The target was a colicin D immunity protein domain-containing protein from Mycobacteriales, possibly a single domain of it: MMADGRADVSRMLAVYEPLLRAFVSGELSADNFEAAYLAKFKQDRSQVPGPEFEVLDGLFADVDDYVADAVLRERAGGLDAEQLRDRARAAYTRLYESRPGPGRV

The starting binder was a 124-residue nanobody, numbered here sequentially along its chain: QVQLQESGGGLVQAGDSLRLSCAASGRTRSTHVMGWFRQAPGKEREFVAGIHKYPGFTHYADFVKGRFTISRDNVKNTVYLQMNSLKPEDTAVYYCAAFKTISRMRSGGNEGYWGQGTQVTVSS

Modelled complex:
């Protein structure tokens, strides 16, 4: 029944790579990343179960914990932009840089 | 704050079916993964099944795969556990749980939200 599980995983990962890279590199603000990631994750039809999806799902939960307003964050908790970028960088490294690579300079 | 309310437990005979429900209320952002654990007397609480809010992927402990089915109604924020072909070994208190991620749920850590439990008793 499963035709090619690794090809499906590769297609899923390719869908997310440009968005994560743009945020990790600083090209996107946290607010823009939040909006784009939430929309993509909820609408994505390429998702397949497995350890890679679990990383993307964990990042989805982190994005949902992001609170841009410092006053609200002080009262209710949540991630700031730098913390969210750190979470995205960890996800990017795990999904796309399984060996030491140039993305960590 | 999330509150979880289980229902549907009871006394049944081996081979019977039973459906558990768990309704979540409060901050539904904390229910990205919901699922079930069980604890038999004198044993540690163990994972049974989990389901993601998006896209609804499921996870099962090896011992229940094929007999139990987890499902989720995101409108009602309710998860269900359909338990078929019940065995006396399935006798336990069943707990609904909600976690941020499936990895945290598998760890069974204190960072999740837990229901009060519902008793399932399977007589031979």
């Amino acid at each position: 029944m499963m035709a090619d599980g690794r090809a499906d995983v590769s297609r899923m990962l390719a869908v997310y790579e440009p968005l994560l890279r743009a945020f990790v590199s600083g090209e996107l603000s946290a607010d823009n990343f939040e909006a784009a990631y939430l929309a993509k994750f909820k609408q994505d039809r390429s998702q397949v179960p497995g350890p890679e999806f679990e990383v993307l799902d964990g990042l989805f939960a982190d994005v949902d914990d992001y609170v841009a307003d410092a006053v609200l964050r002080e009262r209710a908790g949540g991630l700031d932009a730098e913390q969210l970028r750190d979470r995205a960088r960890a996800a990017y490294t795990r999904l796309y840089e399984s060996r030491p690579g140039p993305g960590r300079v | 704050q999330v509150q979880l309310q289980e229902s549907g437990g009871g006394l049944v005979q081996a081979g019977d079916s039973l459906r558990l429900s768990c309704a979540a209320s409060g901050r539904t952002r904390s229910t990205h993964v919901m699922g079930w654990f069980r604890q038999a007397p004198g044993k540690e609480r163990e994972f049974v099944a989990g389901i993601h809010k998006y896209p609804g992927f499921t996870h099962y402990a090896d011992f229940v795969k094929g007999r139990f089915t987890i499902s989720r109604d995101n409108v009602k924020n309710t998860v269900y556990l359909q338990m078929n072909s019940l065995k006396p070994e399935d006798t336990a208190v069943y707990y609904c749980a909600a976690f941020k991620t499936i990895s945290r749920m598998r760890s069974g850590g204190n960072e999740g939200y837990w229901g009060q439990g519902t008793q399932v008793t399977v007589s031979s």

The target site was mostly helical. Phe41, Phe53 and Phe60 formed an aromatic patch bordered by Lys42 and the Gln47–Pro49 loop, while Glu54, Asp57, Asp62, Asp64 and Asp65 supplied negative charge. The binder's CDR2 covered the aromatic patch with His52, Tyr54, Pro55 and Phe57. Its Arg29 and His32 (CDR1) and Lys100 and Ile102 (CDR3) met the acidic stretch.

All structures and effects of substitutions described here were computed, not measured. Each mutant was compared with the parent sequence, meaning the best design up to that point.

The model suggested that the first mutant, p.Val33Leu, p.Tyr54Gln and p.Lys100Tyr, left affinity far lower than before. No reliable complex emerged. In the parent sequence, Val33 had only grazed target Asp57, but Tyr54 had rested against target Phe41, Lys42 and Phe60, and Lys100 had paired with target Asp62 and Asp65. Losing an aromatic ring and a complementary charge together may explain the result.

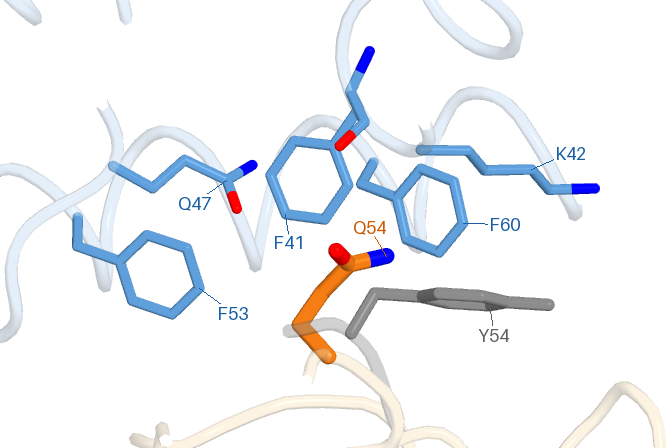
The p.Tyr54Gln variant laid onto the earlier pose near target Phe41, Lys42 and Phe60, with the old side chain gray, the new one orange and target residues blue. Dashes in these pictures mark polar contacts in a single prediction; only those that persist from model to model count as bonds in the text.

Relative to the parent sequence, p.Gly56Ser seemed to disfavor complex formation. Neither residue at this CDR2 position touched the target consistently, yet the binder's His32 lost its packing and hydrogen bond with target Asp64. Glycine permits backbone angles that are costly for serine, so an altered loop may have shifted the binder.

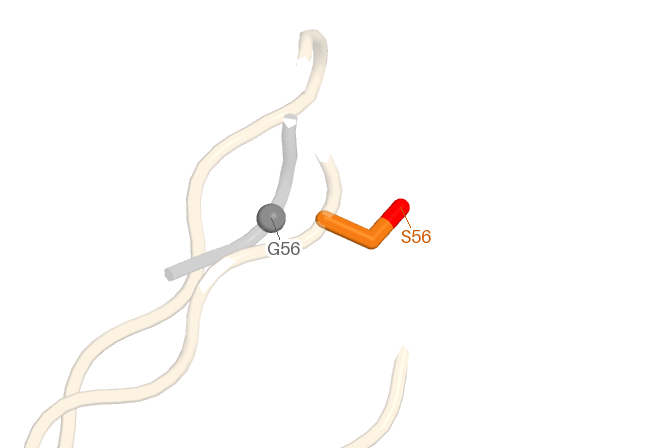
The p.Gly56Ser substitution, with no target residue near enough to draw.

The interaction made by the p.Phe57Glu mutant was predicted to lose much of its strength. Its placement became uncertain, whereas the binder's Phe57 had lain against target Gln47, Val48, Pro49 and Phe53. A carboxylate probably suited this largely nonpolar surface poorly, especially on a target already rich in acids.

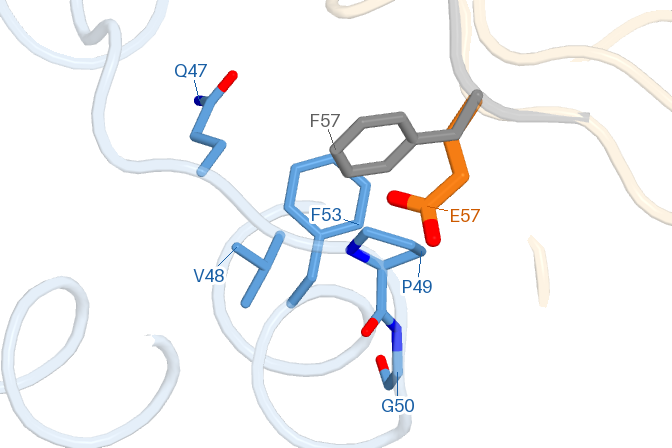
The p.Phe57Glu variant laid onto the earlier pose beside target Gln47, Val48, Pro49 and Phe53.

With p.His52Val, p.Tyr54Phe, p.Phe57Val and p.Ile102Lys introduced, predicted affinity fell sharply. The model found no dependable arrangement. The binder's His52 had packed against target Phe53 and hydrogen-bonded to target Asp57, a bond that a valine side chain cannot make. Lysine also put a charge where Ile102 had offered a nonpolar surface to target Glu54. Neither these changes nor the two aromatic replacements could be singled out.

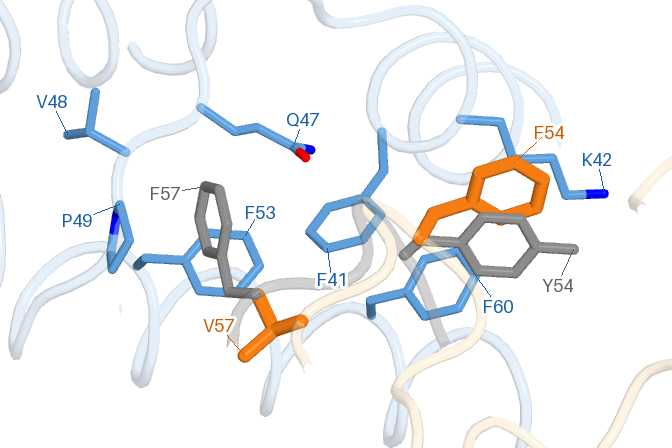
The p.Tyr54Phe and p.Phe57Val substitutions with target Phe41, Lys42, Pro49, Phe53 and Phe60.

Following p.Arg29Leu, p.Tyr54Lys, p.Phe57Ser and p.Thr101Val, the modelled complex showed severely impaired binding. Its geometry was unresolved. The binder's Arg29 had lain against target Asp64, while Thr101 had only brushed target Gly58 and Ala61. The larger cost plausibly came from CDR2, where both rings covering the aromatic patch gave way to polar groups, including a positive charge near target Lys42.

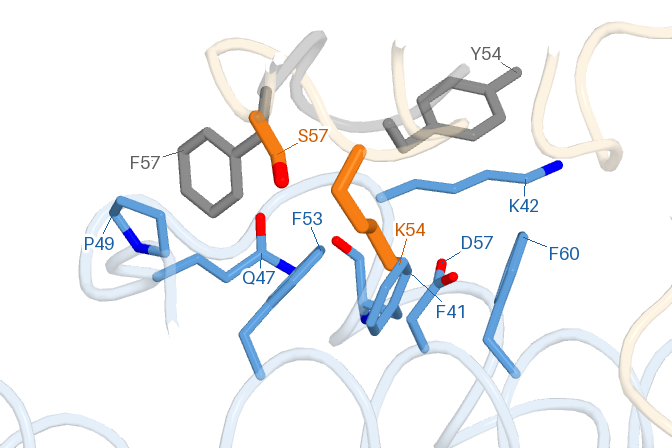
The p.Tyr54Lys and p.Phe57Ser variant laid onto the earlier pose near target Phe41, Lys42, Pro49 and Phe53.

The model suggested that p.Arg29Met, p.Tyr54Met and p.Phe57Ile left affinity much lower. No credible complex formed, although both CDR2 replacements were hydrophobic. Nonpolar character was thus insufficient in this combination, perhaps because methionine lacked the flat face of the binder's Tyr54, or because the charge near target Asp64 was gone.

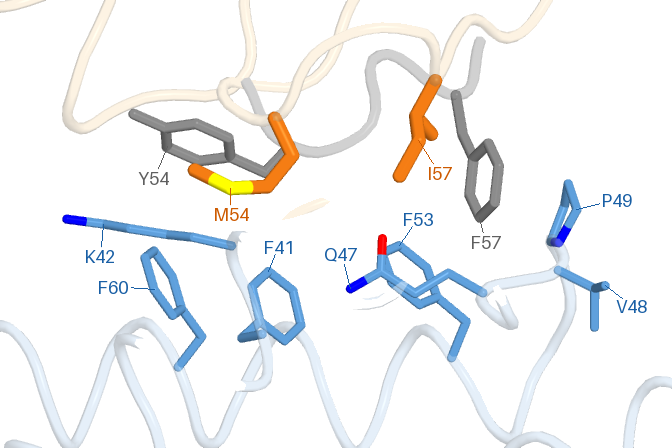
The p.Tyr54Met and p.Phe57Ile substitutions with target Phe41, Lys42, Pro49, Phe53 and Phe60.

Against the parent sequence, p.Arg29Ser, p.Tyr54Phe, p.Lys100Arg and p.Met105Leu together seemed to disfavor the complex. The binder's Phe54 still met target Phe41 and Lys42 but no longer Phe60. Ser29 scarcely reached target Asp64, with which His32 lost contact. Arg100 merely skimmed target Ala61, without the lysine's salt bridges, and position 105 remained clear of the target. The hold on the acidic stretch appeared to have loosened as a whole.

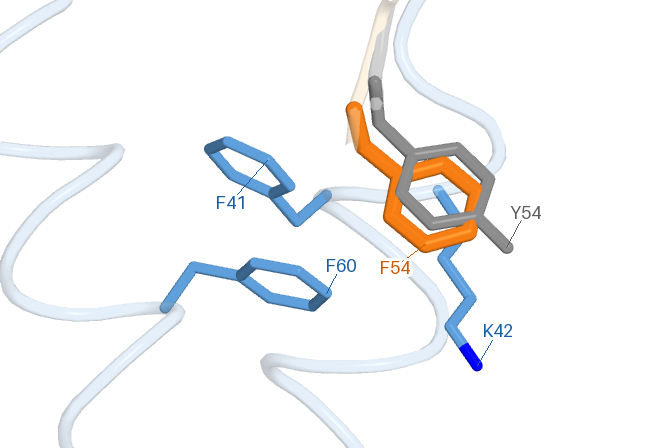
The p.Tyr54Phe substitution with target Phe41, Lys42 and Phe60.

The interaction made by the mutant carrying p.Lys53Leu, p.Pro55Ala, p.Phe57Val and p.His59Ile was predicted to gain greatly in strength. The binder's Ala55 met target Phe41 and Phe53, where proline had met Gln47 and Phe53. Val57 kept the old ring's contacts except target Val48. Leu53 made no lasting contact, and Ile59 only grazed target Pro49.

Elsewhere, the binder's His52 gained packing against target Phe41 and Phe60, and Ile102 against target Phe53, although Tyr54 left target Phe41. Smaller side chains at binder positions 55 and 57 may have let CDR2 settle closer to the aromatic patch. All four substitutions were carried into the new parent sequence.

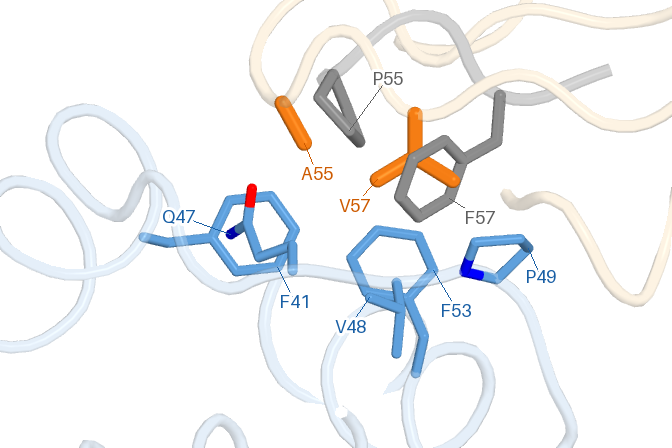
The p.Phe57Val and p.Pro55Ala substitutions with target Phe41, Gln47, Pro49 and Phe53.

With p.His32Ala, p.Ala55Gly, p.Val57Pro and p.Ile102Thr introduced, computed affinity dropped steeply. The binder's Ala32 lost target Asp64 and hardly reached Phe60. Gly55 gave up target Phe41 and Phe53, Pro57 lost target Gln47, and Thr102 lost target Phe53. New hydrogen bonds, from Thr102 to target Asp57 and from the Gly56 backbone to target Gln47, apparently could not repay so much lost packing.

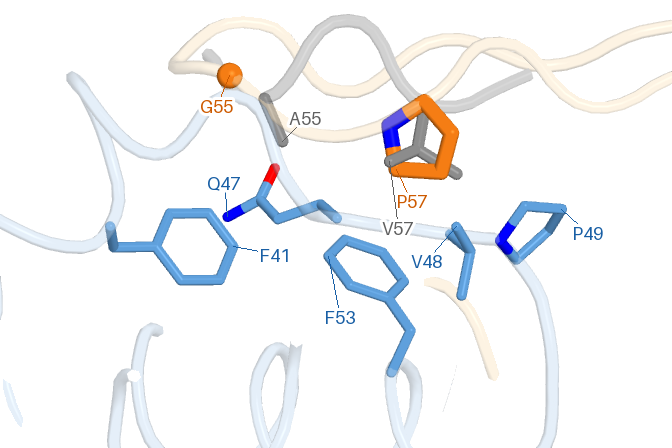
The p.Val57Pro and p.Ala55Gly substitutions with target Phe41, Gln47, Pro49 and Phe53.

Following p.Arg29Gln, p.Ala55Val, p.Thr101Asn and p.Ile102Arg, predicted binding was badly impaired. The binder could not be placed reliably. In this parent sequence, Arg29 had formed a salt bridge with target Asp64, which glutamine could not reproduce, while Thr101 had been marginal. Valine may have crowded the space between the binder's Ala55 and target Phe41 and Phe53, and arginine probably replaced Ile102 poorly against target Phe53.

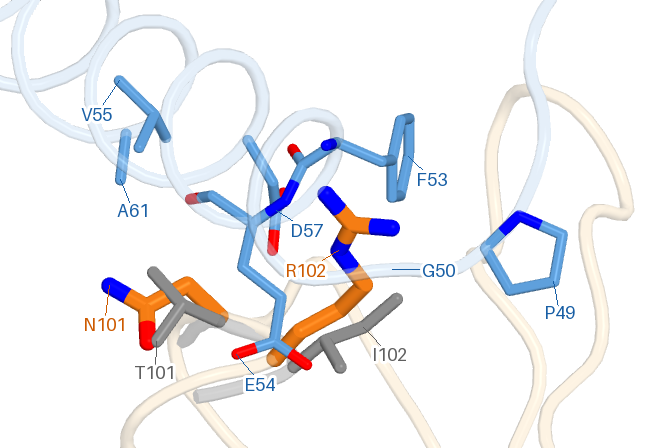
The p.Ile102Arg and p.Thr101Asn variant laid onto the earlier pose near target Phe53, Glu54, Asp57 and Ala61.

The model suggested that p.Val57Tyr, p.Lys100Asn and p.Thr101Leu left affinity far below that of the parent sequence. The binder's Tyr57 exchanged target Gln47 for Val48, and Asn100 lost the salt bridge to target Asp65. Leu101 pressed against target Asp57, while Ile102 came away from target Glu54. Both the missing charge and the added bulk could have contributed.

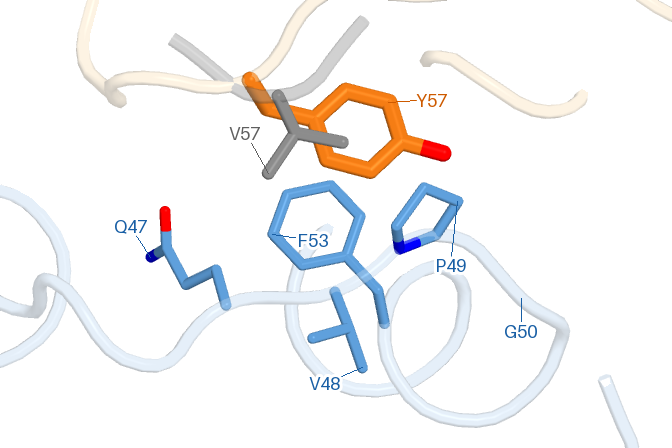
The p.Val57Tyr substitution with target Gln47, Val48, Pro49 and Phe53.

Relative to the parent sequence, p.Val57Phe alone seemed to disfavor complex formation. The restored ring packed against target Pro49 and Phe53 but lost valine's contact with target Gln47. This isolated a preference for valine in the remodelled CDR2, presumably because it fitted more snugly beside the target loop.

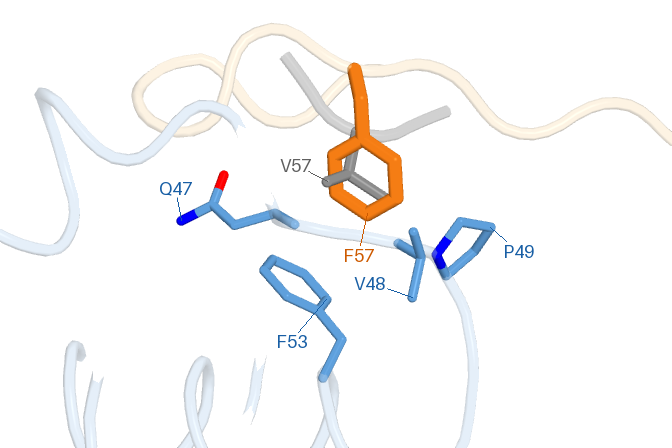
The p.Val57Phe substitution with target Gln47, Val48, Pro49 and Phe53.

The interaction made by the p.Tyr54Phe, p.Val57Phe, p.Phe99Tyr and p.Ser103Pro mutant was predicted to weaken greatly. The binder's Phe54 kept target Lys42 and Phe60, Phe57 added target Val48, and Tyr99 made no steady contact. Pro103 took over packing against target Glu54 from Ile102, and Thr101 moved against target Asp57. These contacts did not explain so large a loss, though proline may have distorted CDR3.

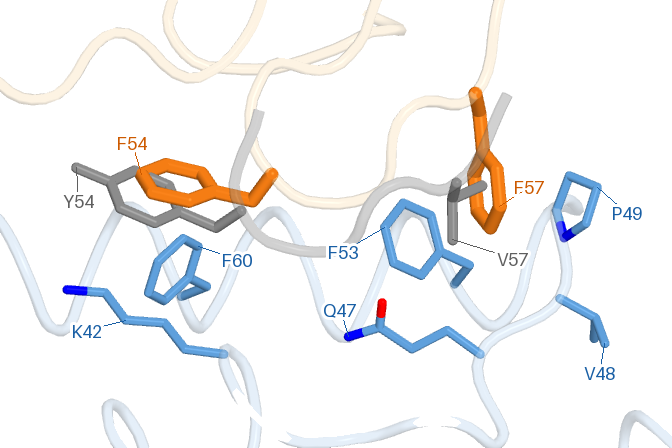
The p.Val57Phe and p.Tyr54Phe substitutions with target Lys42, Val48, Pro49, Phe53 and Phe60.

With p.Arg29Phe, p.Tyr54Gly, p.Thr101Ser and p.Ile102Leu introduced, expected affinity fell a long way. No trustworthy structure resulted. The CDR3 changes were conservative, but the others removed the binder's salt bridge to target Asp64 and the entire side chain covering target Lys42 and Phe60, making them the likelier causes.

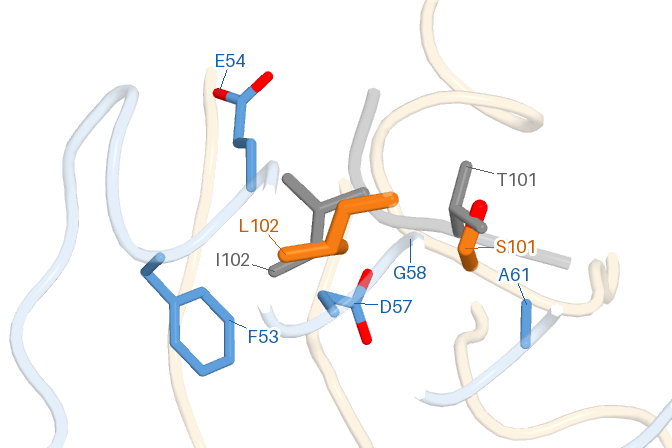
The p.Ile102Leu and p.Thr101Ser substitutions with target Phe53, Glu54, Asp57 and Ala61.

Following p.Lys100Arg alone, the modelled complex showed improved binding, and this mutant became the parent sequence. Lysine had packed against target Ala61 and paired with Asp65. Arginine kept both, adding a salt bridge to target Asp62 and a hydrogen bond to the Ala61 backbone. Its broad guanidinium group apparently gained enough to offset the nearby positive charge of target Arg87. It had made none of these bonds in the earlier mutant containing p.Arg29Ser, so the benefit probably depended on the surrounding interface.

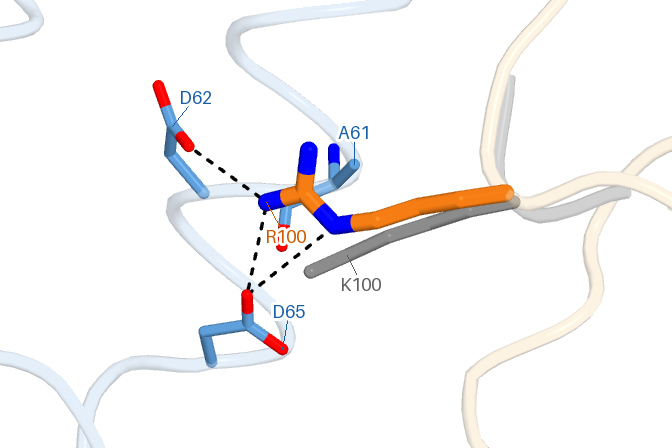
The p.Lys100Arg substitution with target Ala61, Asp62 and Asp65.

The model suggested that p.Thr31Val, p.Arg106Leu and p.Asn110Ser left affinity higher than before, and all three were retained. Binder positions 31 and 110 made no steady contact before or after. Leu106 gave up arginine's packing and salt bridge with target Glu54, barely reaching it. Meanwhile, the binder's Arg100 switched from target Asp62 to Asp64, kept Asp65 and moved clear of target Arg87. Relief of that repulsion may explain the gain, but no single substitution could be credited.

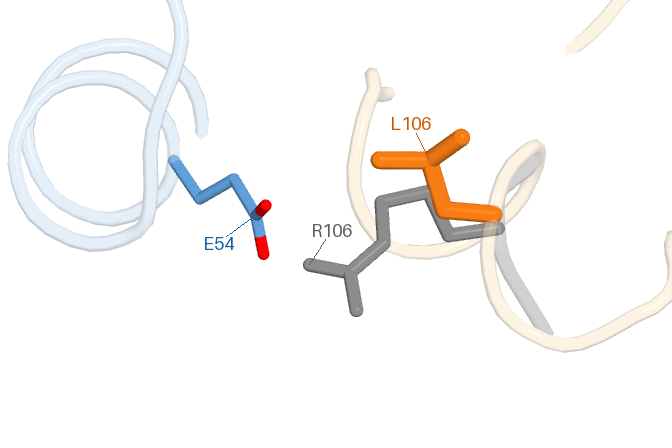
The p.Arg106Leu substitution with target Glu54.

Compared with the parent sequence, p.His32Tyr, p.Tyr54Met, p.Arg100Asn and p.Ile102Arg seemed strongly to disfavor complex formation. The binder had no well-defined position. Asparagine could not reproduce Arg100's salt bridges to target Asp64 and Asp65, and tyrosine may have been too large to mimic His32 beside target Phe60 and Asp64. Packing by the binder's Tyr54 and Ile102 was put at risk at the same time.

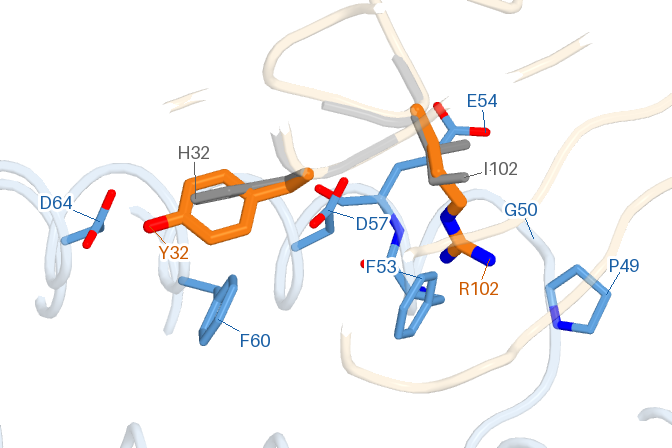
The p.Ile102Arg and p.His32Tyr variant laid onto the earlier pose near target Phe53, Glu54, Phe60 and Asp64.

The best design carried p.Thr31Val, p.Lys53Leu, p.Pro55Ala, p.Phe57Val, p.His59Ile, p.Lys100Arg, p.Arg106Leu and p.Asn110Ser. It had a confidently modelled interface and was predicted to bind far better than the starting nanobody.

Its sequence was: QVQLQESGGGLVQAGDSLRLSCAASGRTRSVHVMGWFRQAPGKEREFVAGIHLYAGVTIYADFVKGRFTISRDNVKNTVYLQMNSLKPEDTAVYYCAAFRTISRMLSGGSEGYWGQGTQVTVSS

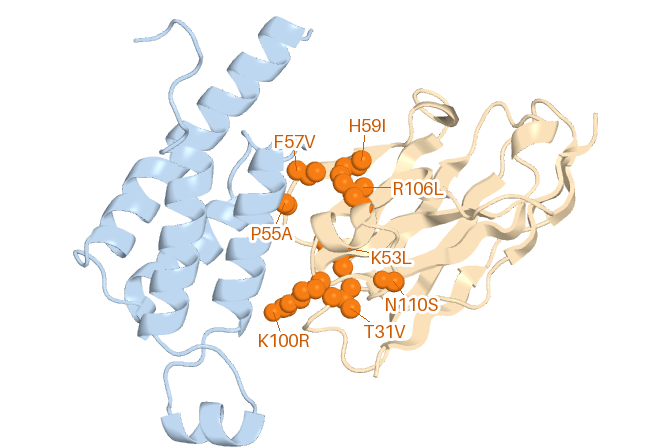
The final complex, with the target pale blue, the binder pale orange and side chains that differ from the start shown as orange spheres.

On the aromatic patch, the predictions favored a closely fitting CDR2. The binder's His52 contacted target Phe41, Phe53 and Phe60 while hydrogen-bonding to target Asp57, and Tyr54 covered target Lys42 and Phe60. Small nonpolar Ala55 and Val57 flanked Gly56, whose backbone bonded to target Gln47. In CDR3, nonpolar Ile102 lay against target Phe53 and Glu54, its backbone bonded to target Asp57.

On the acidic stretch, the predictions favored positive charge and hydrogen-bond donors, with the binder's Arg29 and His32 at target Asp64, and Arg100 spanning target Asp64 and Asp65 away from Arg87. The salt bridge from binder position 106 to target Glu54 appeared dispensable.

Single substitutions argued against serine at binder position 56 and against glutamate or, in the remodelled loop, phenylalanine at 57. The predictions also disfavored replacing the binder's Tyr54, removing the charge at 29 or 100, and placing a charge at 102, although that evidence came only from mutants with several substitutions.